Substitutions in a minibinder against acetylxylan esterase

The target is acetylxylan esterase from Chloroflexota: MPVEKVRKFWEQTREALAEVDMDASVEVVEESDVFTMEGRIKTRSVHRVIMSSLGGRRIRAWYTLPSGEPPSRGWPAIMEVPGYGGTMPLPLHLVQYGYATLSLYPRGQGESLKEWEIEHGTRLIYNVTDRDSYYYRGAYMDCVRGLDFLAGRSEIDDSRLGVWGFSQGGGLTLATAALDRRVSAAVAGVPWLCNFPVAAGITTAPYVELHDYLAEHPDKKDAAMETLTYYDQLSLADAIDCPTLVASAQIDDVHPLSTVMPVFEKIQSMKSIVIYPDTEHEYRTDFTQHGKAWMDRYLR

The starting minibinder is: MKFKIIQDDKKLTPEKEFFMMAKLFDFLFEVGSKKKNGIPEITVKIKDGKPKIIHKDPEVSEENIKKLKEIFKEIEEKLRS

Backbone model:
Amino acid sequence: MPVEKVRKFWEQTREALAEVDMDASVEVVEESDVFTMEGRIKTRSVHRVIMSSLGGRRIRAWYTLPSGEPPSRGWPAIMEVPGYGGTMPLPLHLVQYGYATLSLYPRGQGESLKEWEIEHGTRLIYNVTDRDSYYYRGAYMDCVRGLDFLAGRSEIDDSRLGVWGFSQGGGLTLATAALDRRVSAAVAGVPWLCNFPVAAGITTAPYVELHDYLAEHPDKKDAAMETLTYYDQLSLADAIDCPTLVASAQIDDVHPLSTVMPVFEKIQSMKSIVIYPDTEHEYRTDFTQHGKAWMDRYLR
Amino acid sequence: MKFKIIQDDKKLTPEKEFFMMAKLFDFLFEVGSKKKNGIPEITVKIKDGKPKIIHKDPEVSEENIKKLKEIFKEIEEKLRS
């Protein structure tokens, strides 16, 4: 019964997104040539993207294309999504290997703060007692809109779209893979937004926002937890049907393995988990290599 | 098939990390694309430049285990170089 309500909610939400004209503005902001004795060689290009998402909210992304001409079928593409309140360096290490990339900023985060401001440290509880206006309804659809953008580009092979993220970006990756069949491969590093019944007891940032909210507003706990059931990766992961790599850290007290493993177990598609022993919540450089190996297998 | 990988070797270079994981994921792709039932598990631990199987479901064929062990030999050779 709860599963059918969650599916219906997201079907209705995606229908609402589809009614919004994307109205994308794409502006090149970096394009360079290298002069050699043989002549001019076109290098990579970076574009600013501004587009409309759920509710008409404007969002921003960086769209980065590899050097040279696209393959005849178009570039494979990877959408990268950010950690909580964070920014992302351009993923040039993927671009140099022939991936187009979209560095997508959900509403009220990173570059998208220029379109709508929200105070950091408040997103997890923003309208948390109202399923229909909760912050992550828009943020999850912003990720789906990023795939709409990529799928509409003539230089992109829309049969080879991947999603990649760390922390909040890991959670957004799993959500996007569950909600959008166009995702062909997913890499989720130490994913957040997993197993809210357990996560509500976590007192490290950013889950502490929820813990403190519930302690301060005990009369709102049932409404808040009901809302979060619709957004929890534990509720969505069985809908993931693309190859999915999850990375987790054994002693991570921010996004504990105990919140992540139940989500991983619900994934029904081809999947792998990499566990880093004696590792806290940190971005390991080997995660980059593990994610690239996964994407190369499934997007090439 | 689901693959659990415990990466307990912090001394690998990025090139060796990529080579190792690419080989393991190639195996997973080949076996998973031929799967007919369920999602059987293999757990591999990487330590001191050596991959080892530390758990496998009974449904994993001995043929596939043999293939994986041959891949382990390739990985060990690369990791020593």

Every structure and binding outcome described here comes from computational prediction, and none has been measured.

Q: What do M21Y and A22K together do to the starting binder?

A: Predicted affinity rises, and this design becomes the reference, on which further substitutions are made. Both positions lie in the binder's first helix. Y21 rests against target V274 and H290, as the methionine did. A22 only grazed target A293, whereas K22 lies against both A293 and D296, though near the like charge of R297. Binder E17 loses contact with target Q289. The lysine's reach toward an acidic residue may help, but neither substitution can be credited alone.

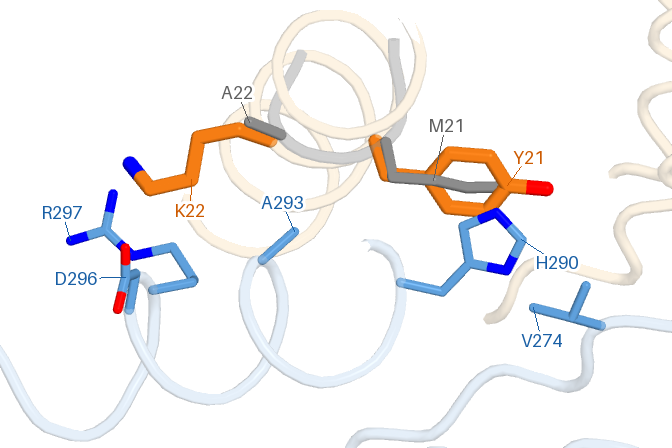
M21Y and A22K beside target V274, H290, A293, D296 and R297, with old side chains gray, new ones orange and target residues blue. The close-ups each come from a single predicted structure, whose polar contacts are dashed; the text follows the consensus of the predictions, so the two can differ.

Q: How does K22L compare with the reference?

A: It is expected to be a weaker binder, so K22 stays. Leucine still touches target A293 and avoids the like charge of R297, but gives up D296. Binder F29 gains a backbone hydrogen bond to target Y298. Reaching D296 seems to be worth more than escaping repulsion from R297.

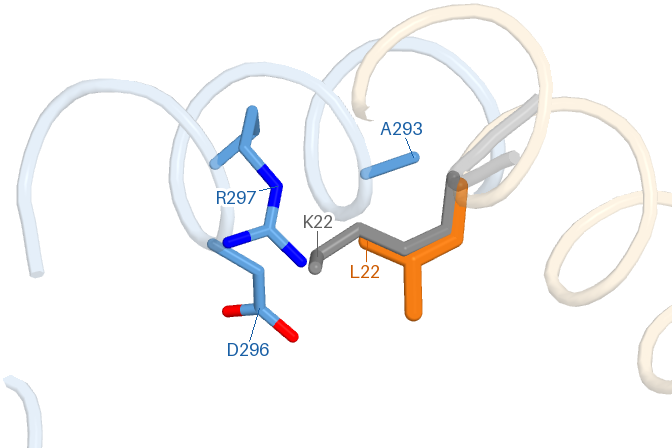
K22L beside target A293, D296 and R297.

Q: What happens with I5H and E17D?

A: Predicted affinity falls sharply, and neither is kept. In the binder's first strand, H5 retains the backbone hydrogen bonds to target I273 and I275 and the contact with V274, and adds a hydrogen bond to S272. In the helix, the shorter D17 still bonds to target H290 but no longer rests against D286, while staying near its negative charge. Binder K4, F18 and F25 also lose contacts. A polar ring beside a hydrophobic valine could be costly, as could the shortened acid.

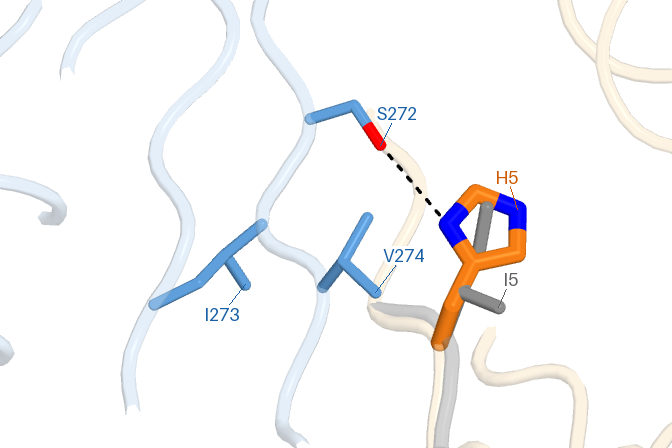
I5H beside target S272, I273 and V274.

Q: How does the binder fare with F3E?

A: It is expected to be a far weaker binder, and F3 stays. This strand residue bonds through its backbone to target S272 and I273; with glutamate there, the binder cannot be placed reliably on the target. Those bonds do not explain the loss, since glutamate has the same backbone. The position may need a hydrophobic side chain.

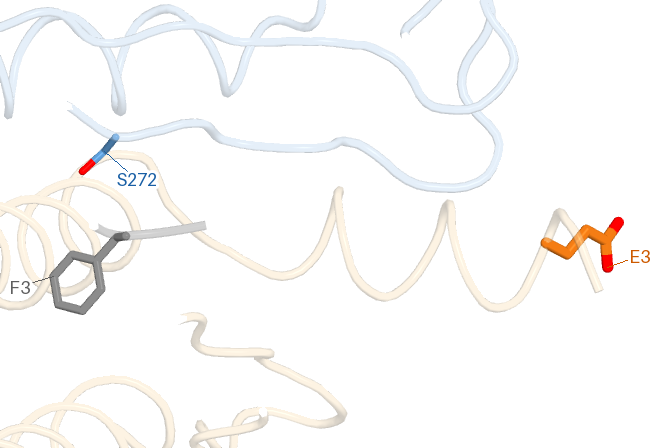
F3E laid onto the reference pose, beside target S272.

Q: What about F3L combined with F18Y?

A: Predicted affinity is about the same, and the reference stands. L3 preserves the backbone bonds to target S272 and I273. In the helix, Y18 keeps the phenylalanine's contacts with target K292, A293 and D296 and adds a hydrogen bond to D296. Elsewhere, binder E17 gains contact with the target while K2 and F25 lose some. Leucine appears to be an adequate hydrophobic stand-in at position 3, at least in this pairing.

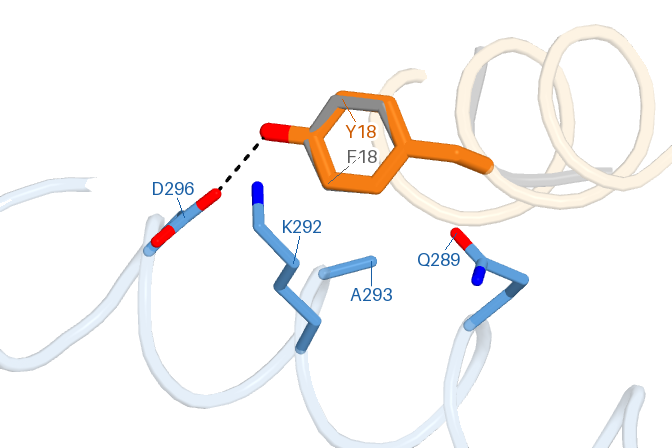
F18Y beside target Q289, K292, A293 and D296.

Q: What does I39L do?

A: It leaves predicted affinity essentially unchanged and is not adopted. In a binder loop, I39 touches target Q268, whereas L39 touches K271 instead. Binder E17 also regains target Q289. The similar side chains seem to trade one contact for another of comparable value.

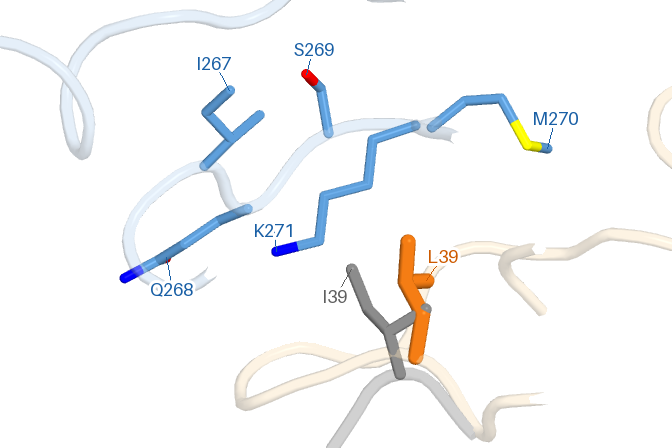
I39L beside target I267, Q268, S269, M270 and K271.

Q: What is the effect of F18K with I39T?

A: Predicted affinity falls steeply, so both are dropped. In the reference, binder F18 lies across target K292, A293 and D296, and binder I39 meets target Q268. The new design has no dependable bound arrangement to compare. Lysine would replace an aromatic surface with a positive charge near target K292, and threonine would make the loop less hydrophobic. Either could contribute.

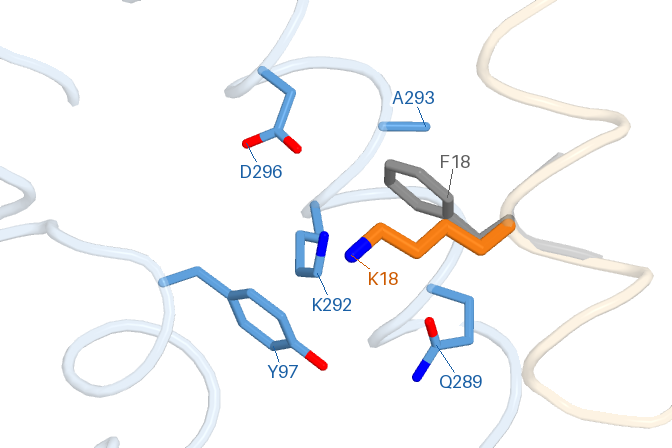
F18K laid onto the reference pose, beside target Y97, Q289, K292, A293 and D296.

Q: How does F18Y fare on its own?

A: Predicted affinity holds about level, and F18 remains. Tyrosine covers the same target residues, K292, A293 and D296, and again forms a hydrogen bond to D296. An added bond need not be a gain, perhaps because both partners must give up bonds to water to make it.

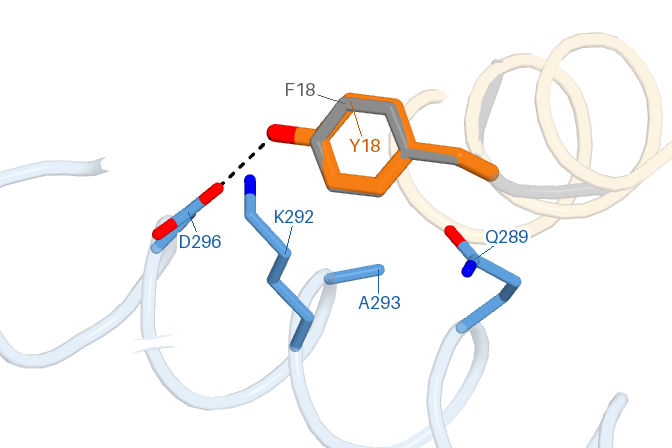
F18Y beside target Q289, K292, A293 and D296.

Q: What follows from Q7I and Y21L?

A: This design is expected to be a much weaker binder and is set aside. In the strand, I7 keeps the backbone bond to target I275 and the contact with Y276, but exchanges H290 for V274. In the helix, L21 holds target H290 and loses V274. Binder K4, F18 and K22 shed contacts too, although E17 gains a hydrogen bond to target Y276. Leucine may lack the reach that methionine and tyrosine both have at position 21, but its effect cannot be separated from that of Q7I.

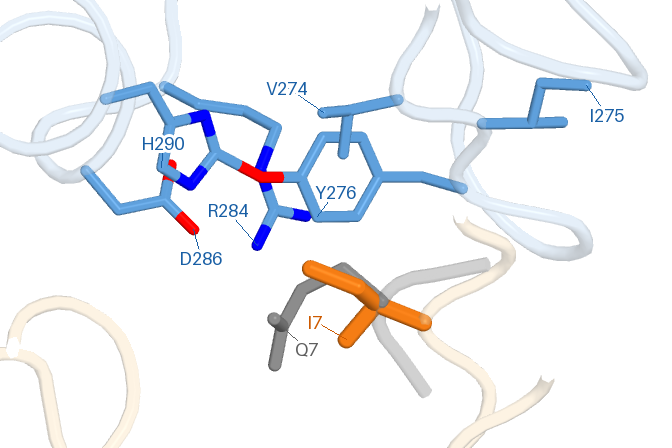
Q7I beside target V274, I275, Y276, R284, D286 and H290.

Q: How do I5L and P14K affect the binder?

A: A large fall in predicted affinity rules out the pair. In the reference, binder I5 pairs with the target strand and touches V274, while binder P14, early in the helix, touches target Q289. The new design's placement is too uncertain to read contacts from. Leucine lacks the branching next to the backbone that suits isoleucine to strands, and replacing proline may alter the start of the helix, but the cause is unresolved.

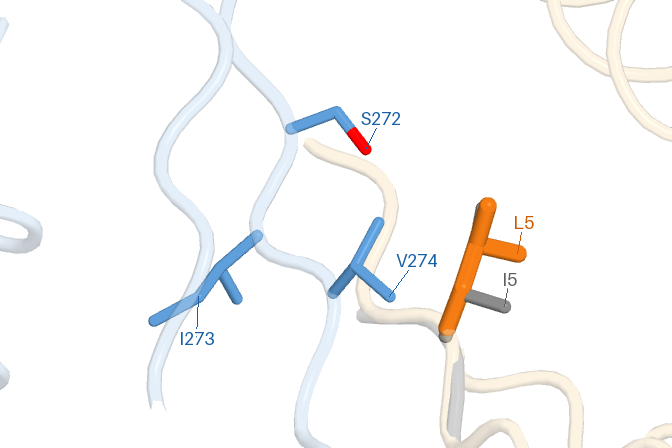
I5L beside target S272, I273 and V274.

Q: What happens with F3Q?

A: Predicted affinity falls, and the reference keeps F3. Glutamine retains the backbone bond to target I273 and touches S272, but the backbone bond to S272 is gone. Contacts shift elsewhere too, with losses at binder K2, K22 and F25 and gains at E17 and F18. Taken with leucine and glutamate, this suggests that position 3 prefers a hydrophobic side chain, suffers with a neutral polar one and suffers more with an acid.

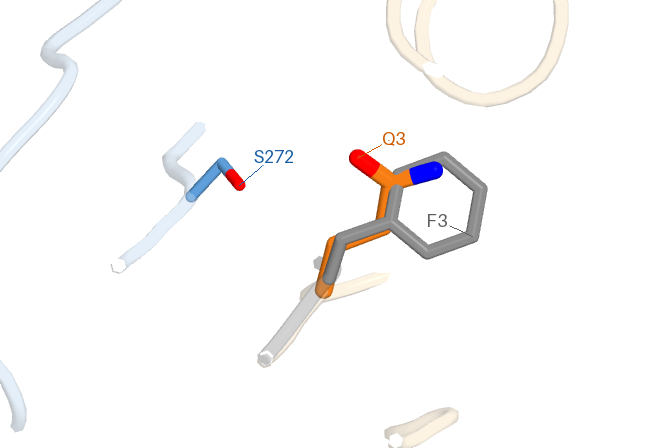
F3Q beside target S272.

Q: What happens with L28Q?

A: The design is expected to be a stronger binder and becomes the reference. Like the leucine, Q28 in the helix nestles against target M270 and W294, but it also forms hydrogen bonds to S272 and the backbone of K271. Glutamine probably suits this spot because its carbon chain preserves the packing while its amide satisfies nearby polar groups. That apparently outweighs binder F25 losing target R297 and binder D8 approaching the like charge of target D278.

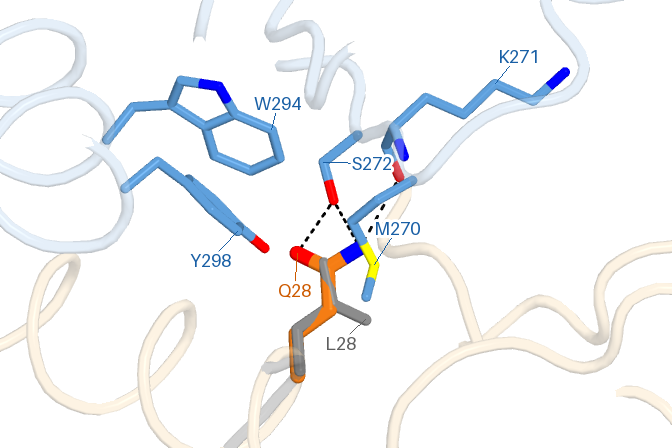
L28Q beside target M270, K271, S272, W294 and Y298.

Q: What do I5V and Q28P do together?

A: Predicted affinity falls a long way, and neither is carried forward. No trustworthy complex emerges for this design. Proline cannot make the glutamine's side-chain bonds to target K271 and S272, and it tends to disrupt helices. Valine offers less surface than isoleucine to target V274. The proline is a plausible cause, but it is not tested alone.

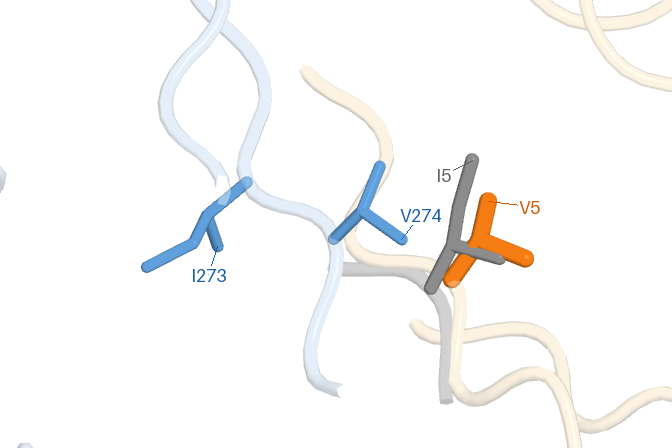
I5V laid onto the reference pose, beside target I273 and V274.

Q: How does the design fare with I6L and D26Y?

A: It is expected to be a far weaker binder, so the reference is unchanged. Before the substitutions, I6 in the binder's strand touches target P277, and D26 in its helix forms a salt bridge with target R297. Afterward, the prediction settles on no reliable binding position. Tyrosine removes the charge needed for that bridge and leucine may suit the strand less well, so either or both may be responsible.

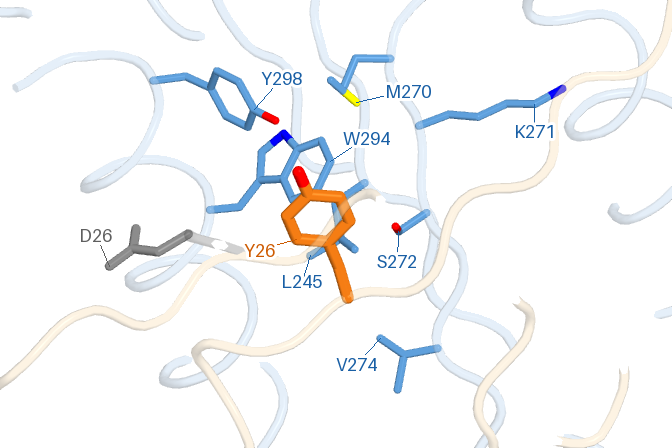
D26Y laid onto the reference pose, with target L245, M270, K271, S272, V274, W294 and Y298.

The best design overall carries M21Y, A22K and L28Q and is expected to be a stronger binder than the starting one. Its sequence is: MKFKIIQDDKKLTPEKEFFMYKKLFDFQFEVGSKKKNGIPEITVKIKDGKPKIIHKDPEVSEENIKKLKEIFKEIEEKLRS

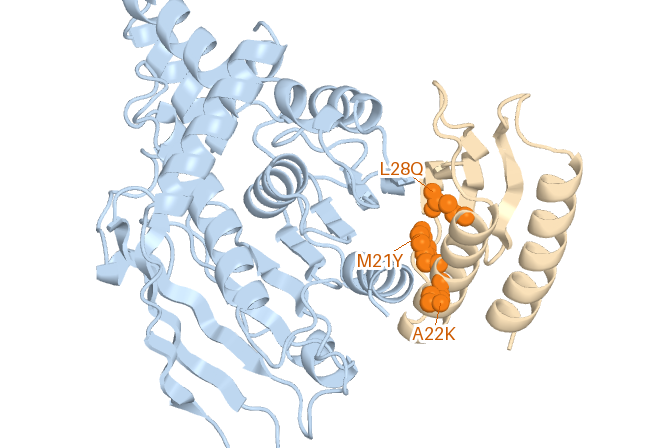
The whole final complex, with the target pale blue, the binder pale orange and the side chains of M21Y, A22K and L28Q as orange spheres.

For this target, the predictions favor a binder that pairs a strand with target S272 to I275, through the backbone of binder positions 3, 5 and 7, and lays a helix alongside. In the strand, they favor a hydrophobic residue at 3, either phenylalanine or apparently leucine. I5, I6 and Q7 are the safer choices, although each was replaced only together with another residue.

In the helix, the predictions favor an aromatic ring at 18, lysine at 22 reaching target D296 in company with tyrosine at 21, and glutamine at 28 to combine packing with hydrogen bonds. The modelled interface also uses binder E17 against target H290, binder D26 against target R297, and the untested binder rings F25 and F29 against target W294 and Y298, respectively. Loop position 39 accepts isoleucine or leucine.

The predictions disfavor glutamate or glutamine at binder position 3 and leucine at 22. On the less certain evidence of paired substitutions, they also argue against lysine at 18, proline at 28 and removing the acid at 26.